# Nanobody mutations against a Desulfobulbaceae gamma-glutamylcyclotransferase family protein

Target sequence: MHYLVFVYGTLKKGFSNHRLLTGAEFVGAAQTLEKFAMYYSTGTPIVLKEEAVSPIFGELYRVDEKILAALDSLEGHPDWYRREQVDISVDDGGQGKRLETAWLYFSLDKRGMLVPSGKFLSEVEPQW

Starting nanobody (numbered sequentially along the chain): QVQLQESGGGLVQPGGSLRLSCSASGSEFEILFAGWYRQALGKQRELVANITPDGRTRYIDSVKGRFTISRDNAKNMVYLQMNSLKPEDTAVYFCNALVQNRVNLDDINLYWGQGTQVTVSS

All structures and outcomes here were computed, and none was confirmed by experiment.

## Trial 1: Leu32 to Tyr, Asp54 to Val, Arg56 to Met

These mutations were predicted to weaken binding, and the parent was kept. The variant had no reliable pose. In the parent, CDR1's Leu32 lay against target Arg19, while CDR2's Asp54 hydrogen-bonded to target Ser16 and Arg56 met target Gly43. Valine's side chain cannot hydrogen-bond, which may have contributed.

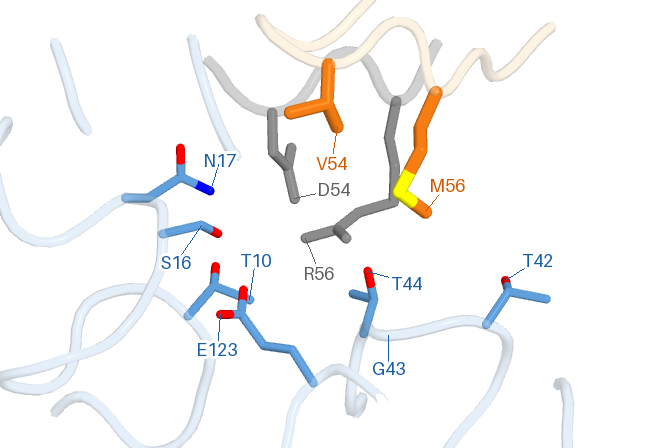
Arg56 to Met and Asp54 to Val near target Ser16, Gly43 and Glu123, with old side chains gray, new ones orange and target residues blue. Only one of the repeated predictions is pictured each time, with dashes for its possible hydrogen bonds; a bond that most other predictions lack is treated as absent in the text.

## Trial 2: Arg58 to Lys, Gln100 to Met, Leu105 to Ile

Predicted affinity was lower, with no dependable placement of the nanobody. CDR2's Arg58 had rested on target Trp80 and Tyr81; lysine keeps the charge but lacks the flat group that suits aromatic rings. In CDR3, methionine was a poor substitute for Gln100's hydrogen bond to target Arg19, while Leu105 had only grazed target Thr22.

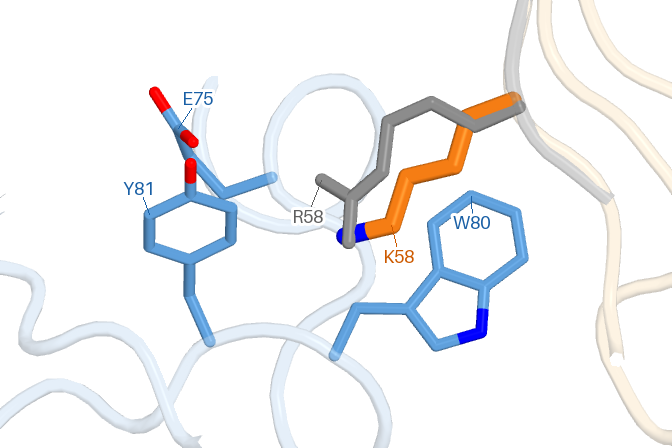
Arg58 to Lys, overlaid on the parent's pose, with target Glu75, Trp80 and Tyr81.

## Trial 3: Glu30 to Leu, Asp54 to Ile, Arg56 to Asp

This set was also predicted to weaken binding, and its pose was unresolved. It removed the carboxylates behind two parent contacts: the salt bridge from CDR1's Glu30 to target Arg19, and Asp54's hydrogen bond to target Ser16. Asp56 may also have been repelled by target Glu123.

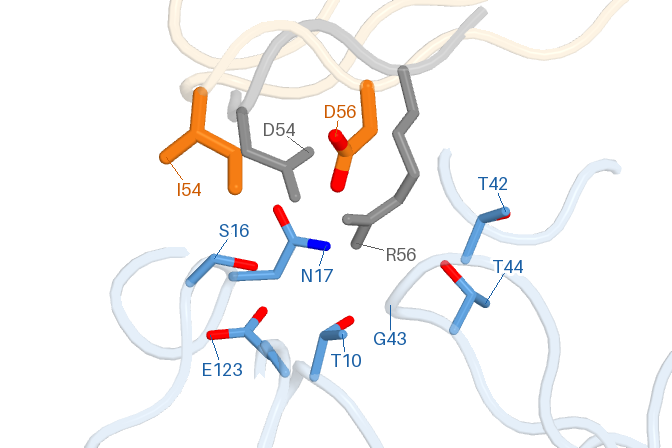
Asp54 to Ile and Arg56 to Asp near target Ser16, Gly43 and Glu123.

## Trial 4: Arg58 to Trp, Gln100 to Asp

The pair gave lower predicted affinity and no trustworthy pose. Tryptophan may have fitted poorly where Arg58 met target Trp80 and Tyr81. Aspartate complements target Arg19 in charge, but is shorter than the glutamine that had bonded to it.

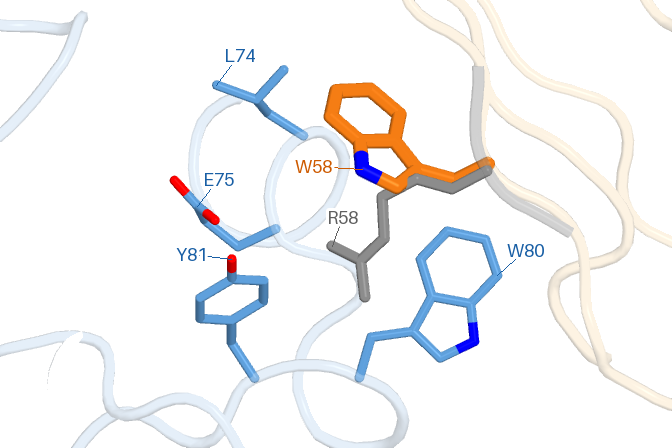
Arg58 to Trp, overlaid on the parent's pose, with target Leu74, Glu75, Trp80 and Tyr81.

## Trial 5: Asp106 to Leu, Ile108 to Met

These CDR3 mutations were predicted to strengthen binding greatly, and the variant became the parent. Asp106 had only brushed target Thr22, whereas leucine packed against it. Met108 kept isoleucine's contact with that threonine and also reached target Leu20. Broader nonpolar contact probably helped, though neither mutation was tested alone.

Elsewhere, Arg56 gained a hydrogen bond to target Ser16, and Arg58 lost target Tyr81 but formed a salt bridge with target Asp109. Framework Tyr37 lost its hydrogen bond to target Ser73.

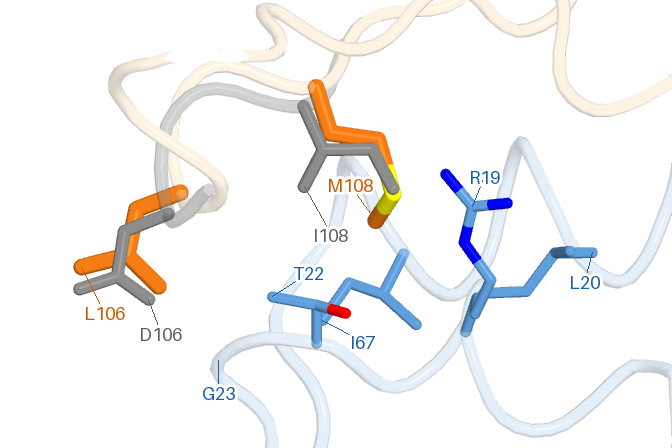
Ile108 to Met and Asp106 to Leu with target Leu20, Thr22 and Ile67.

## Trial 6: Leu32 to Phe, Phe33 to Ile, Leu105 to Lys

Predicted affinity was much lower, and the pose became uncertain. CDR1's Phe33 had covered target Leu20, Ser73 and Leu74, a patch that the smaller, branched isoleucine might not fill. Leu32 and Leu105 had made only marginal contacts, making position 33 the likeliest cause.

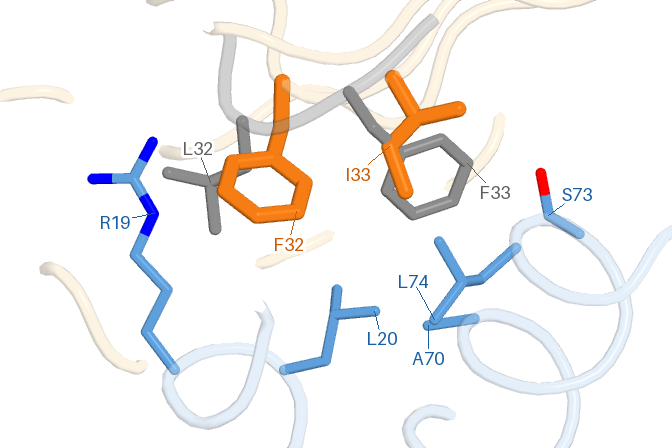
Phe33 to Ile and Leu32 to Phe with target Arg19, Leu20, Ser73 and Leu74.

## Trial 7: Arg56 to Tyr, Val103 to Leu

Predicted affinity was essentially unchanged, so the parent stayed. Arg56 had hydrogen-bonded to target Ser16 and paired with target Glu123; tyrosine instead packed against target Thr42 and Thr44, apparently an even trade. CDR3 position 103 made no consistent contact with either side chain.

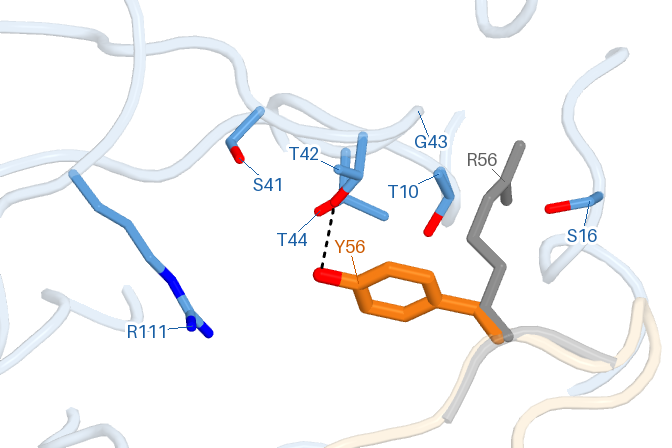
Arg56 to Tyr with target Ser16, Thr42 and Thr44.

## Trial 8: Glu30 to Met, Leu98 to Ile

Together, these were predicted to weaken binding sharply, leaving no credible pose. Neutral methionine could not keep Glu30's salt bridge to target Arg19. In CDR3, Leu98 had sat against target Leu20 and Ala70, where isoleucine's branching near the backbone may have fitted poorly.

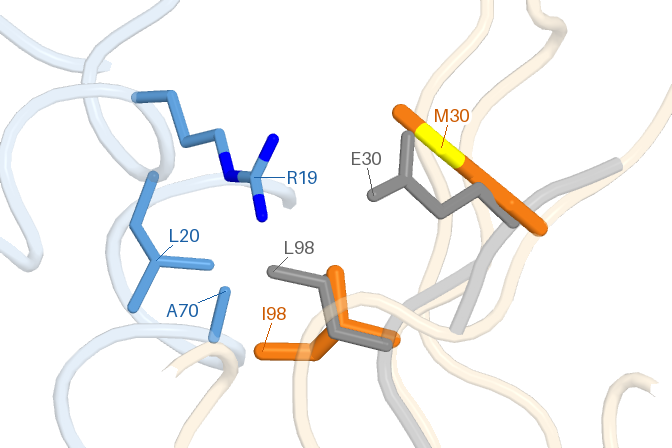
Leu98 to Ile and Glu30 to Met with target Arg19, Leu20 and Ala70.

## Trial 9: Tyr59 to Asn, Gln100 to Glu

Much lower predicted affinity followed. Yet Glu100 turned a hydrogen bond with target Arg19 into a salt bridge, and CDR2 position 59 skimmed target Trp80 both before and after. These contacts did not explain the drop, although Arg56 lost its bond to target Ser16 and Leu106 its packing on target Thr22.

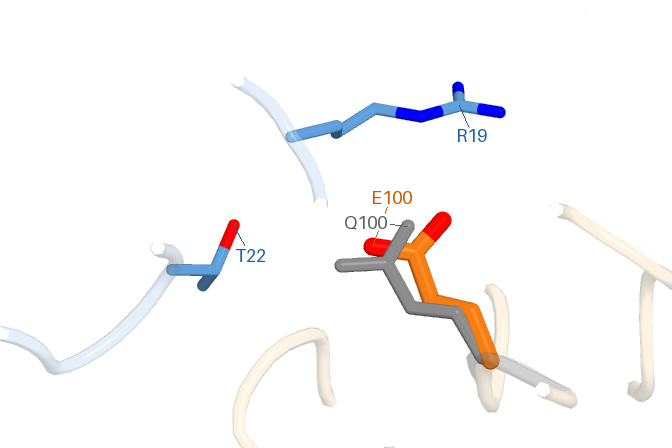
Gln100 to Glu with target Arg19 and Thr22.

## Trial 10: Asn50 to Tyr, Pro53 to Ser, Arg56 to Thr

This CDR2 set was predicted to weaken binding severely and gave no settled pose. Asn50 had hydrogen-bonded to the backbone of target Leu74 while touching target Trp80, a spot perhaps too tight for tyrosine. Pro53 had made little contact but may have shaped the loop. Arg56's polar contacts had seemed replaceable in trial 7.

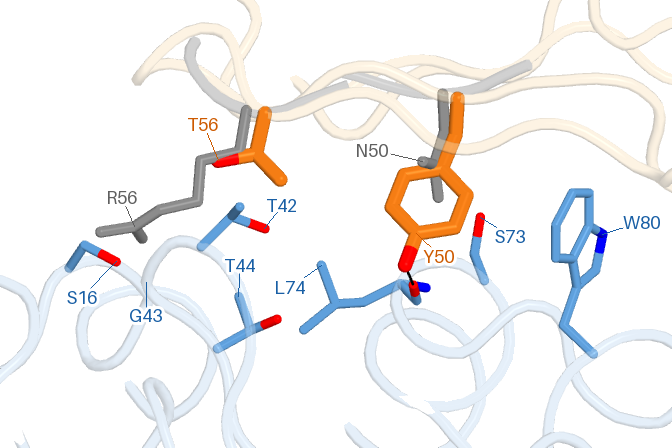
Asn50 to Tyr and Arg56 to Thr with target Ser16, Leu74 and Trp80.

## Trial 11: Glu28 to Asn, Arg56 to Tyr, Leu98 to Phe

Predicted affinity was higher, and all three mutations entered the new parent. Phe98 met target Leu20 and Ala70 as leucine had, possibly filling the space better. Tyr56 gave up arginine's polar contacts and only grazed target Thr42. CDR1 position 28 had no stable contact either way. Phe98 was thus a plausible but unproven source of the gain.

Leu32 now packed against target Leu20 and Pro53 against target Asn17, and Tyr37 regained its bond to target Ser73. Arg58 moved away from target Asp109 and Arg111, and Met108 from target Leu20.

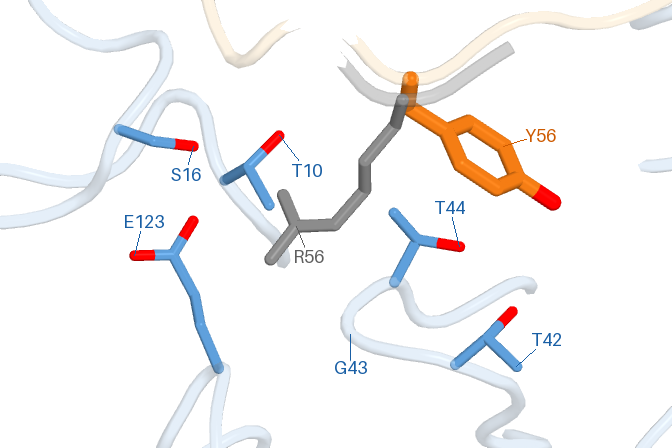
Arg56 to Tyr with target Ser16, Thr42 and Glu123.

## Trial 12: Asn50 to Asp, Leu106 to Met

The variant had far lower predicted affinity and could not be placed reliably. Aspartate lacks asparagine's side-chain hydrogen-bond donor, which may have broken the link to target Leu74's backbone. Methionine replaced the leucine resting on target Thr22, and its share of the loss was unclear.

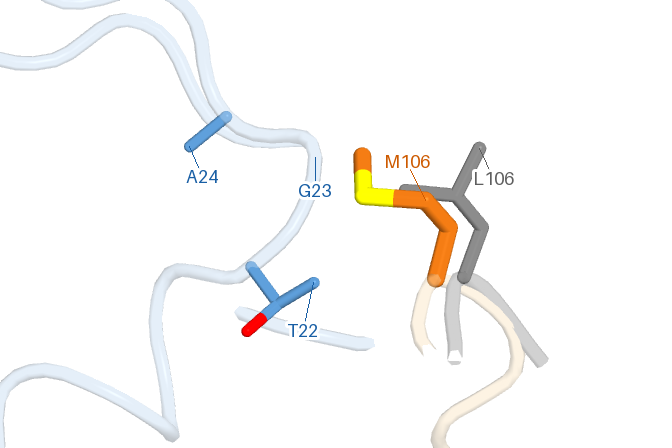
Leu106 to Met, overlaid on the parent's pose, with target Thr22, Gly23 and Ala24.

## Trial 13: Leu106 to Tyr, Asn109 to Gly

These mutations were predicted to weaken binding substantially. Tyr106 nevertheless kept target Thr22 and added target Gly23, while Thr52 gained packing on target Leu74 and Tyr56 on target Thr42 and Gly43. Gly109 lost only a faint contact with target Lys66. The contacts did not account for the result; glycine may have loosened CDR3.

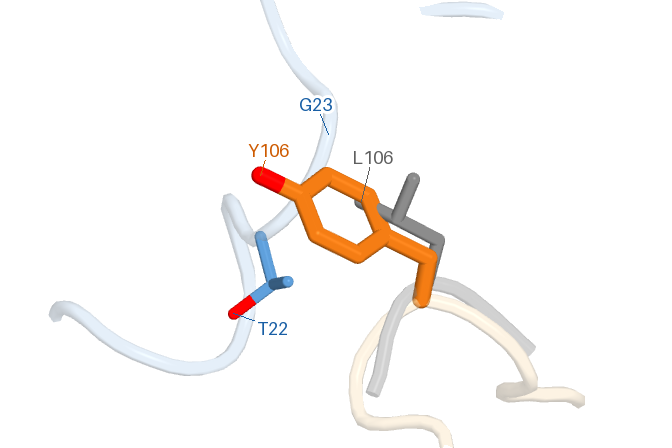
Leu106 to Tyr with target Thr22 and Gly23.

## Trial 14: Asp54 to Glu, Tyr59 to Arg, Leu106 to Ala

Predicted affinity was markedly lower. Glu54 still touched target Ser16 but lost the hydrogen bond, suggesting that length mattered, and moving its charge away from target Glu123 evidently did not compensate. Ala106 scarcely reached target Thr22, and Pro53 lost target Asn17. Arg59, like tyrosine, only brushed target Trp80.

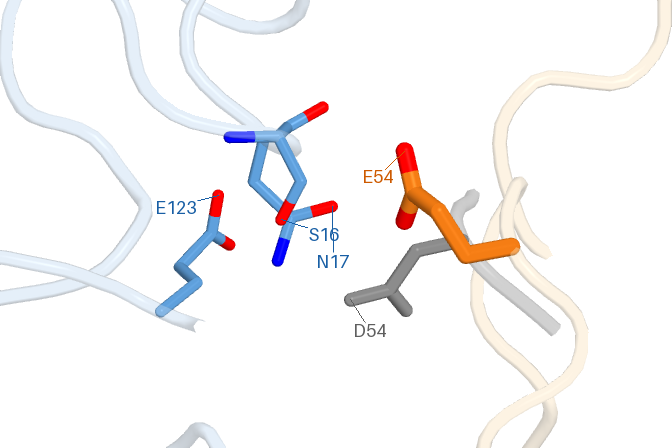
Asp54 to Glu with target Ser16, Asn17 and Glu123.

## Trial 15: Leu105 to Pro, Leu106 to Gly

The pair was predicted to weaken binding, so the parent was retained. Position 105 stayed in marginal contact with target Thr22, while Gly106 lost leucine's packing there. That loss probably contributed, although both mutations could also have altered the CDR3 backbone.

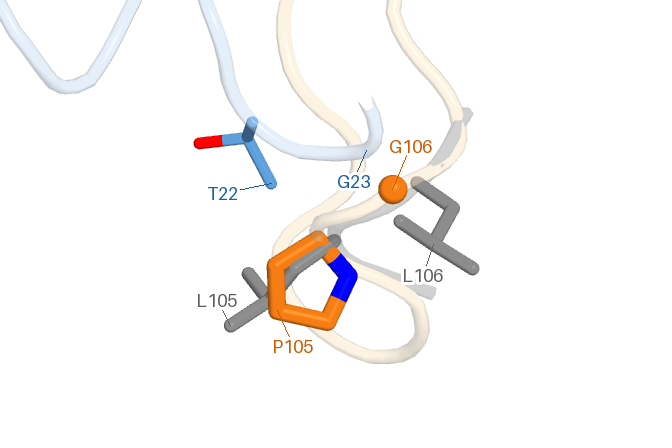
Leu106 to Gly and Leu105 to Pro with target Thr22 and Gly23.

## Trial 16: Phe33 to Leu, Asn50 to Ser, Asp54 to Met

Predicted affinity was far lower, with no convincing pose. Leucine offered less surface than Phe33 had laid across target Leu20, Ala70, Ser73 and Leu74. Ser50 may have been too short to reach target Leu74's backbone, and Met54 lacked the carboxylate that had bonded to target Ser16.

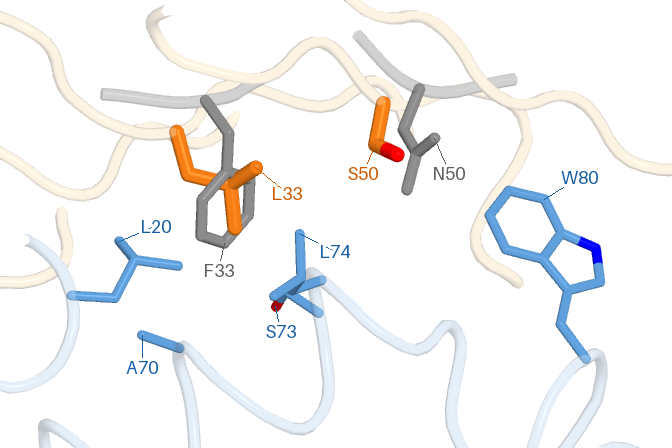
Phe33 to Leu and Asn50 to Ser with target Leu20, Ala70, Leu74 and Trp80.

## Final design

The best design came from trial 11: QVQLQESGGGLVQPGGSLRLSCSASGSNFEILFAGWYRQALGKQRELVANITPDGYTRYIDSVKGRFTISRDNAKNMVYLQMNSLKPEDTAVYFCNAFVQNRVNLLDMNLYWGQGTQVTVSS

It carried Glu28 to Asn, Arg56 to Tyr, Leu98 to Phe, Asp106 to Leu and Ile108 to Met. Its interface was modelled with confidence, and its predicted affinity was much higher than that of the starting nanobody.

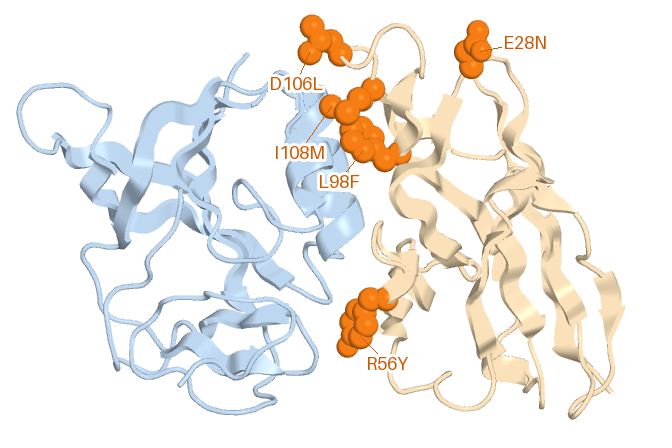
The final complex, with the target pale blue, the nanobody pale orange and side chains that differ from the start as orange spheres.

## What the predictions favored

The predictions favored aromatic Phe33 and Phe98 over the target's helical patch around Leu20 and Ala70. They also favored sizeable nonpolar side chains in CDR3, with Leu106 and Met108 on target Thr22 and the latter also meeting target Ile67.

Polar contacts surrounded this core: Glu30 and Gln100 to target Arg19, Asp54 to target Ser16, Tyr37 and Asn96 to target Ser73, and Asn50 to target Leu74's backbone. Arg58 bonded to that backbone too and paired with target Glu75. It joined Asn50 and framework Leu47 and Ile60 against target Trp80. Position 56 accommodated either arginine or tyrosine.

Because mutations always came in groups, the warnings are tentative. The predictions disfavored variants that shrank Phe33 or Leu106, removed Glu30's charge, or replaced Asn50, Asp54, Arg58 or Gln100, even with similar residues. An added salt bridge or extra packing did not guarantee higher predicted affinity.